# Substitutions in a minibinder against cellulose synthase subunit D

The site on cellulose synthase subunit D from Burkholderiaceae poses a mixed chemical problem: aliphatic and aromatic side chains lie beside carboxylates and exposed backbone, so a binder must cover nonpolar surface while satisfying the polar groups around it.

Target sequence: MVPILDYLLEHQISPQWRGMLTALASEFEAQIGRDELRQLMHRVGSRFAAAHPLPACESTAELARTLNLYWHDMDWGYVELADEAESLRIVHYCAPLQAFGGTALAWTPAFLEGVYQTWLSALGAQGLSVAQTSGYSEDTAIEFRLGRHPV

Starting 80-residue binder: STAAERLERAKRAALYVVEQYSRKARELGLDKNEDLRRAAERFERKYDRGEFEDKAEVEEVFEEFVKQREEAVAEYRRRQ

Predicted complex (target, then binder):
């Protein structure tokens, strides 16, 4: 049995880019500490989100649909949102982060952290922060939470 | 995580792939391939009806979709 989701994530990345992205991530890991790499990817995510502003959303369900239009269009997986009493739970499935290689999964999800932080701040969640709350799942899920976090 | 959480996550990730690559197959005109269409429909029906018993069954039904898609793409490429 193969983790089929890992198999299919390999089909999200053109061969043109896969080897180069893995090599790029490996070189960064050789030169830069992981805390720094997370910060870099967070800033990359912020730049991405700023370049792709979202329309106003009036509900969590509308937000999820809007986000998923972008994610599906780019073949970047999709997100599910759960509105909890003190936070918003964000679970992203099938992001093609395997393109950077398996060891880079320790820091590449910070890209999505930065994307969600920037998008949600722009939509009115000022004063709240997004933090990754799970590592990579073999089922491709990555969890984040938007809420009040001591920083 | 629990077995129930892992089943739920596997279903959700696999659904994305079935839906996304069915859409991509339609863009190439591969939706006329009956075996691919049936494999996608089988997955989607079991998902919608809550009929997956465990993660292994999700993976089994999902692998059939992948197989049929690969065969349909290979056939398409032979015609080009």
């Amino acid at each position: 049995m193969v983790p089929i989701l890992d198999y299919l994530l390999e089909h999200q990345i053109s061969p043109q880019w896969r080897g180069m992205l893995t090599a790029l991530a490996s070189e960064f890991e050789a030169q830069i500490g992981r805390d720094e790499l997370r910060q870099l990817m967070h800033r990359v995510g912020s730049r991405f989100a700023a370049a792709h502003p979202l329309p106003a959303c009036e509900s969590t369900a509308e937000l999820a649909r809007t986000l998923n239009l972008y994610w599906h269009d780019m073949d970047w997986g999709y997100v599910e949102l759960a509105d909890e009493a003190e936070s918003l739970r964000i679970v992203h499935y099938c992001a093609p982060l395997q393109a950077f290689g398996g060891t880079a999964l320790a820091w590449t999800p910070a890209f999505l952290e930065g994307v969600y932080q920037t998008w949600l701040s722009a939509l009115g969640a000022q004063g709240l922060s997004v933090a990754q709350t799970s590592g990579y799942s073999e089922d491709t899920a990555i969890e984040f939470r938007l809420g009040r976090h001591p920083v | 995580s629990t077995a129930a959480e892992r089943l739920e996550r596997a279903k959700r990730a696999a659904l994305y792939v079935v839906e996304q690559y069915s859409r991509k197959a339609r863009e190439l005109g591969l939706d006329k391939n009956e075996d691919l269409r049936r494999a996608a429909e089988r997955f989607e029906r079991k998902y919608d009806r809550g009929e997956f018993e465990d993660k292994a069954e999700v993976e089994e039904v999902f692998e059939e979709f992948v197989k049929q898609r690969e065969e349909a793409v290979a056939e398409y490429r032979r015609r080009q």

All structures and binding effects were predicted, not measured, and may be mistaken. Each design was compared with its parent, the best design up to that point. Substituted residues always belong to the binder.

## Methionine in place of Arg9, arginine in place of Phe62

Arg9, on helix 1, lay against target Tyr93, Asp139 and Ala141 and paired with Glu143, close to Arg89. Phe62, on helix 3, touched target Ile4. With both substitutions, predicted affinity fell. No reliable pose emerged, and neither change could be blamed individually.

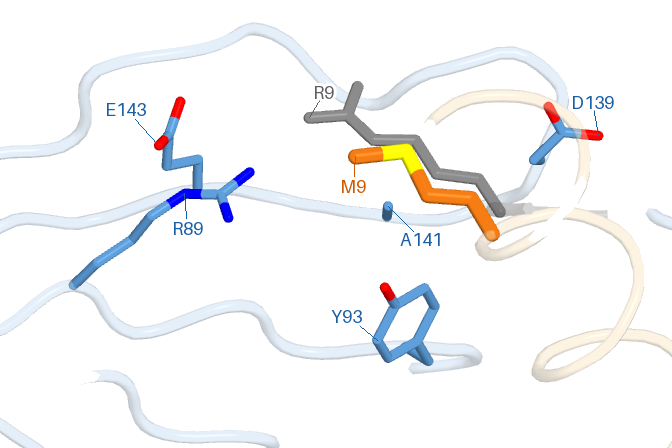
Methionine (orange) in place of Arg9 (gray), with target Arg89, Tyr93, Asp139 and Glu143 (blue). Dashes in these pictures mark polar contacts in a single prediction; some don't hold up in repeat predictions, and the text doesn't count them.

## Asparagine in place of Tyr16

Tyr16, on helix 1, rested on target His72, Gly77, Tyr78 and Cys94, hydrogen-bonding to Asp75 and the Gly77 backbone. Computationally, the asparagine design bound far less favorably than the parent. It could not be placed reliably; a short amide probably could not cover the surface beneath the ring.

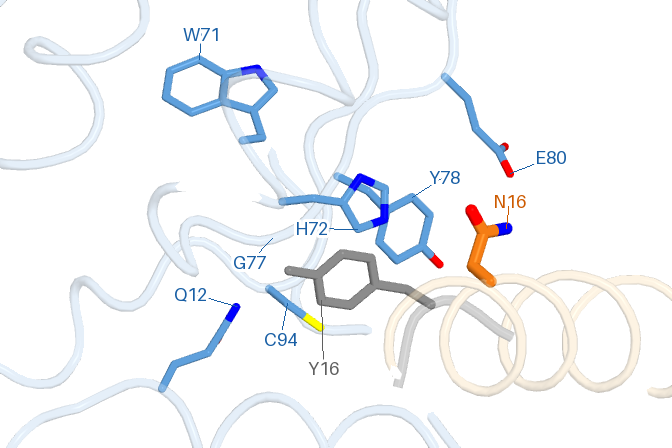
Asparagine in place of Tyr16, with target His72, Gly77, Tyr78 and Cys94.

## Threonine in place of Ala10, arginine in place of Lys24

On helix 1, Ala10 grazed target Asp139 and Lys24 formed a salt bridge with target Asp75. The modelled complex seemed about as tightly bound after substitution, and the parent stayed. Thr10 made only marginal contact, while Arg24 preserved the charge pair.

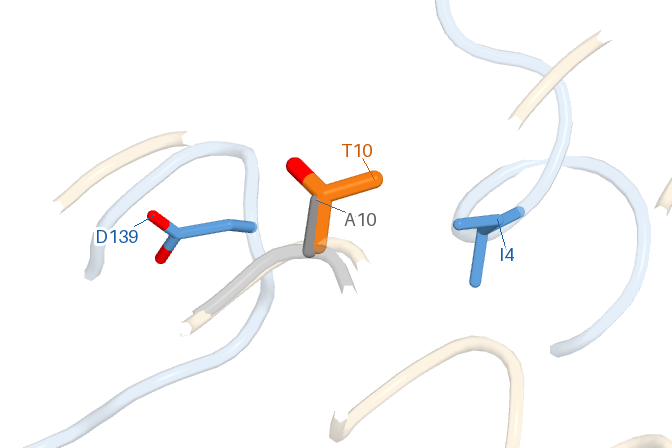
Threonine in place of Ala10, with target Ile4 and Asp139.

## Methionine in place of Tyr16, serine in place of Lys55

Tyr16 covered the patch around target Gly77, and Lys55, on helix 3, paired with target Glu138 and Asp139. The predicted call was no real change in binding, so neither substitution was kept. The pose shifted: Met16 met target Leu8, Gly77 and Cys94, binder Glu19 hydrogen-bonded to target His72, and Ser55 had no stable partner. Nonpolar packing and the new bond may have offset the losses.

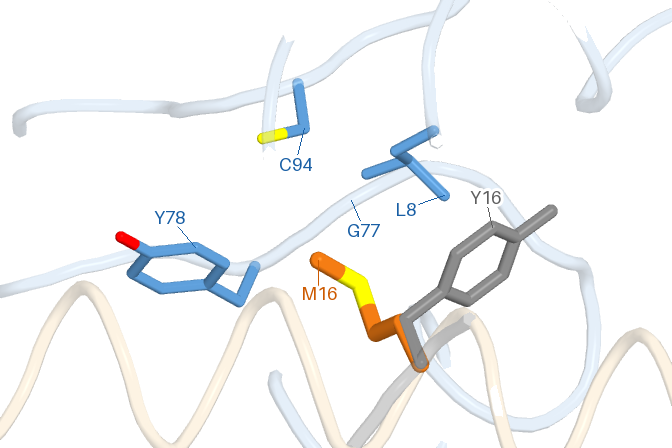
Methionine in place of Tyr16, the old binder overlaid on the new pose, with target Leu8, Gly77, Tyr78 and Cys94.

## Serine in place of Ala10, asparagine in place of Ala13

Both helix 1 alanines skimmed target Asp139, with Ala13 also near target Tyr78, Tyr93, Cys94 and Thr140. This variant was a stronger predicted binder and became the parent. Asn13 contacted target Cys94 and hydrogen-bonded to Tyr78 and the Asp139 backbone, whereas Ser10 only brushed target Ile4. An amide suits such polar partners, although its contribution was not isolated.

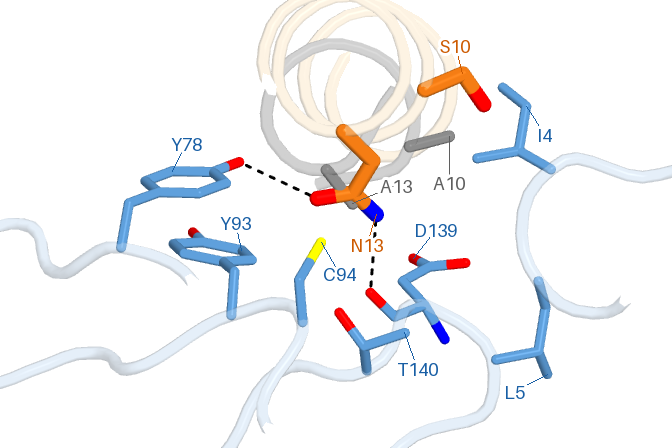
Asparagine and serine in place of Ala13 and Ala10, with target Ile4, Tyr78, Cys94 and Asp139.

## Glycine in place of Ala14

Ala14, on helix 1, sat against target Ile4. With glycine, predicted affinity rose, and the substitution was carried forward. Gly14 scarcely reached Ile4, but binder Glu70 gained packing and a hydrogen bond with target Tyr7. Glycine usually destabilizes helices, yet removing the methyl group may have let this binder settle differently.

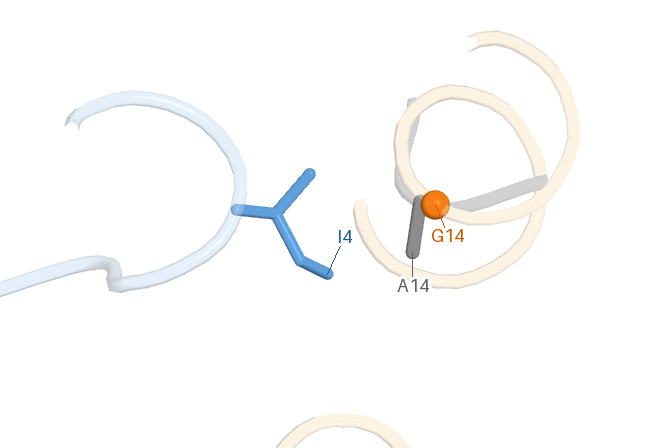
Glycine in place of Ala14, with target Ile4.

## Lysine in place of Arg12

Arg12, on helix 1, lay on target Tyr78 and formed a salt bridge with Glu80. Computationally, the lysine design bound more favorably and became the parent. Lys12 kept both interactions, while binder Arg9 left target Asp139 to bond with Tyr78 and Glu80. The slimmer cation perhaps made room for its neighbor.

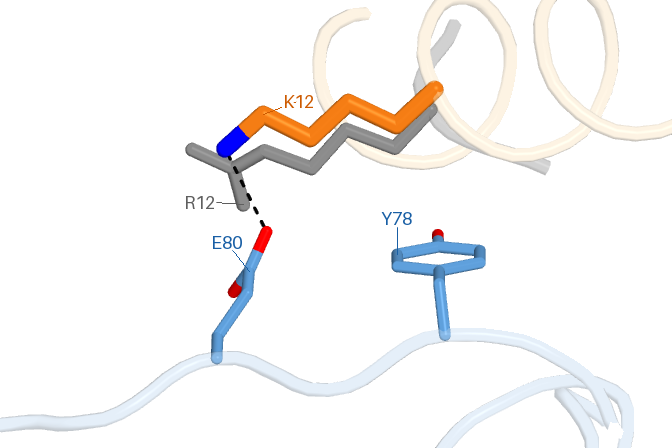
Lysine in place of Arg12, with target Tyr78 and Glu80.

## Arginine in place of Lys12, aspartate in place of Asn13

Lys12 engaged target Tyr78 and Glu80; Asn13 touched target Leu5 and hydrogen-bonded to Tyr78. With both replaced, the modelled complex seemed more loosely bound, and the parent stayed. Those contacts survived, but binder Arg9 switched from target Glu80 back to Asp139. Crowding by Arg12 may have contributed, as may a new carboxylate near an acidic surface.

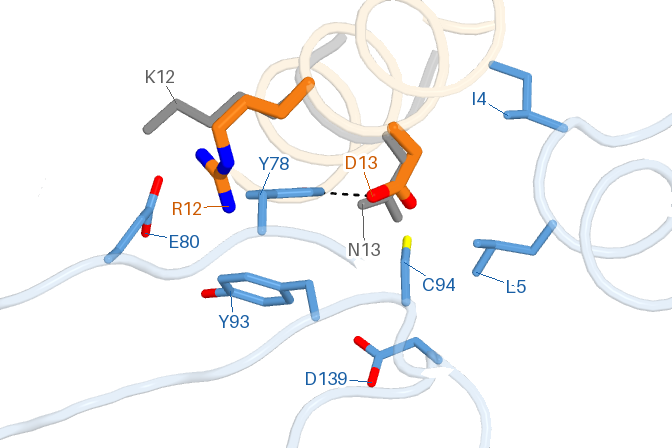
Aspartate and arginine in place of Asn13 and Lys12, with target Leu5, Tyr78, Glu80 and Asp139.

## Arginine in place of Tyr21

Tyr21, on helix 1, leaned on target Tyr7 and His11 and hydrogen-bonded to the backbone of His11 and Gln12. The prediction was sharply reduced binding, and the substitution was dropped. Arg21 still reached target His11 and Gln12 but not Tyr7, the pose shifted, and binder Tyr16 lost target His72 and Asp75. The ring probably helped to position the helix.

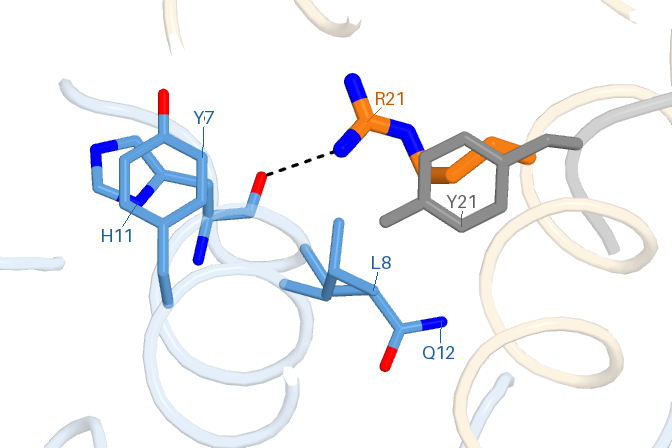
Arginine in place of Tyr21, with target Tyr7, Leu8, His11 and Gln12.

## Arginine in place of Glu27

Glu27, on helix 1, had no persistent target contact. The variant was predicted to be an about equally effective binder and was not kept. Arg27 also lay clear of the target, which likely explains why charge reversal mattered little despite some rearranged bonds around target Asp75.

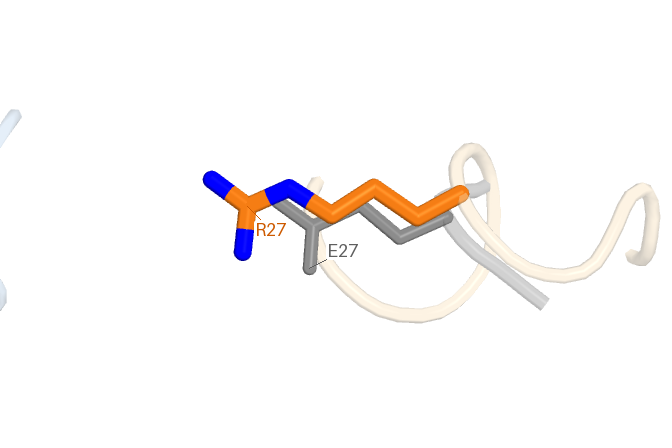
Arginine in place of Glu27, with no target residue near enough to draw.

## Alanine in place of Val66, aspartate in place of Glu70

On helix 3, Val66 touched target Tyr7 and Glu70 hydrogen-bonded to it. With both shortened, predicted affinity rose, giving a new parent. Ala66 and Asp70 both lay against that ring, and Asp70 kept the hydrogen bond. Elsewhere, binder Tyr21 gained a bond to target Asp75. Shorter side chains may have allowed a closer fit, though their effects were not separated.

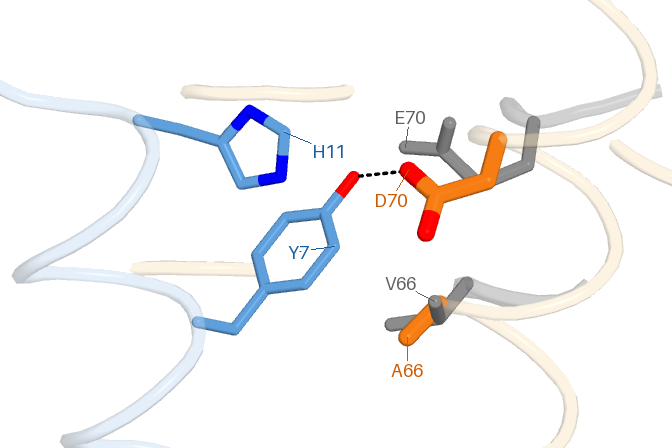
Aspartate and alanine in place of Glu70 and Val66, with target Tyr7 and His11.

## Glutamate in place of Tyr16

Tyr16 still covered target His72, Gly77, Tyr78 and Cys94 and bonded to Asp75. Computationally, the glutamate design bound far less favorably and was set aside. Glu16 hydrogen-bonded to target His72 and touched Gly77 and Tyr78, but lost Cys94 and the tyrosine's hydrogen bonds. A charge on this partly nonpolar patch, near target Asp75, was probably costly.

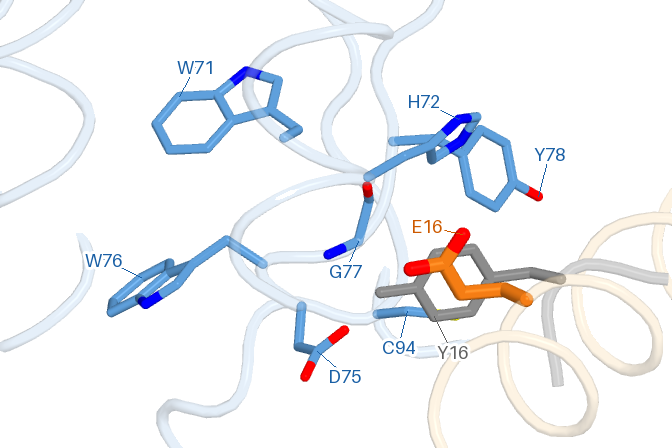
Glutamate in place of Tyr16, with target His72, Asp75, Gly77 and Tyr78.

## Isoleucine in place of Gln20

Gln20, on helix 1, hydrogen-bonded to target Asp75 and the His72 backbone. With isoleucine, the modelled complex seemed about as tightly bound, and the parent stayed. Ile20 hardly reached either residue, but a new salt bridge from binder Arg23 to target Asp75 may have compensated.

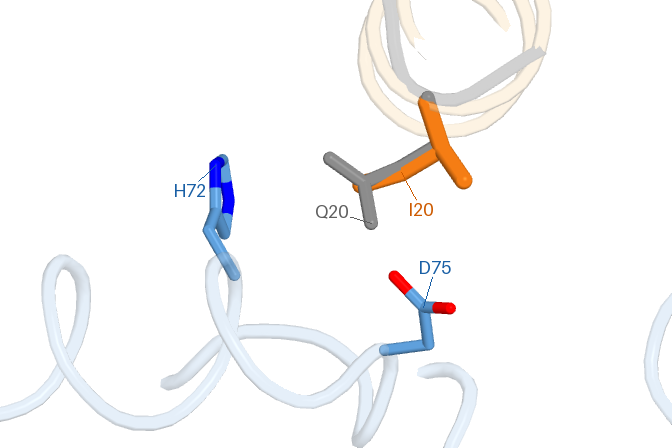
Isoleucine in place of Gln20, with target His72 and Asp75.

## Methionine in place of Lys55

In this parent, Lys55 touched only target Val2. The predicted call was essentially unchanged binding, and lysine was retained. Met55 made no lasting contact, suggesting that the position contributed little.

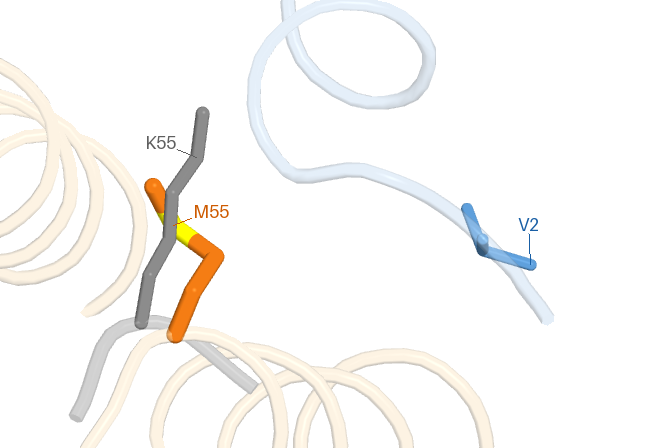
Methionine in place of Lys55, with target Val2.

## Lysine in place of Arg9, asparagine in place of Arg23

Arg9 hydrogen-bonded to target Tyr78 and Tyr93 and paired with Glu80. Further along helix 1, Arg23 bonded to the target His72 backbone. The variant was a far weaker predicted binder and was discarded. Lys9 paired with target Asp139 instead, and Asn23 only grazed target His72. Lysine probably could not reproduce the branched hydrogen bonding of a guanidinium group, but either substitution could have contributed.

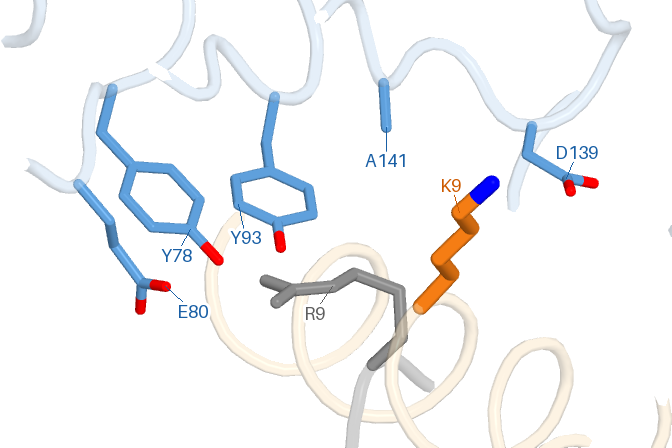
Lysine in place of Arg9, with target Tyr78, Glu80, Tyr93 and Asp139.

## Alanine in place of Val17

Val17, on helix 1, nestled against target Ile4, Tyr7 and Leu8. With alanine, predicted affinity held roughly steady, and the parent stayed. Ala17 retained only target Leu8, which binder Tyr16 now also touched, possibly offsetting the lost packing.

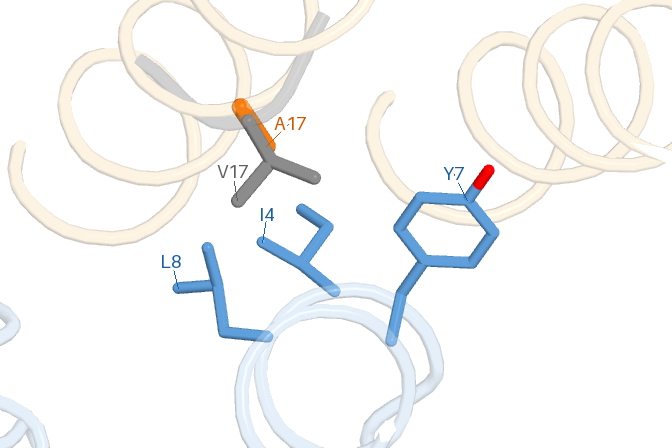
Alanine in place of Val17, with target Ile4, Tyr7 and Leu8.

## The resulting design and the site's preferences

The best design carried Ser10, Lys12, Asn13, Gly14, Ala66 and Asp70, and was predicted to bind far better than the start.

Final sequence: STAAERLERSKKNGLYVVEQYSRKARELGLDKNEDLRRAAERFERKYDRGEFEDKAEVEEVFEEFAKQRDEAVAEYRRRQ

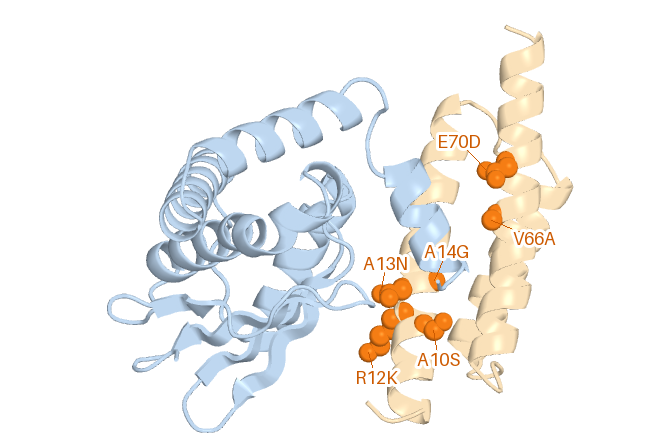
The final complex, with the target pale blue, the binder pale orange and side chains differing from the start as orange spheres.

The predictions favored an interface carried mainly by helix 1. Around target Tyr78 and Glu80, they preferred arginine at binder position 9, the slimmer lysine at 12 and a neutral amide at 13, followed by glycine at 14 opposite target Ile4. Tyrosines at binder positions 16 and 21 combined broad packing with hydrogen bonds, although methionine at 16 was tolerated in a double substitution with a shifted pose. On helix 3, Phe62 covered target Pro3, Ile4 and Tyr7, and the short Ala66 and Asp70 were favored together against target Tyr7.

The predictions disfavored asparagine or glutamate at binder position 16, arginine at 21, arginine at 12 with aspartate at 13, and both double substitutions that removed Arg9. The changes tried at positions 17, 20, 24, 27 and 55 made little predicted difference.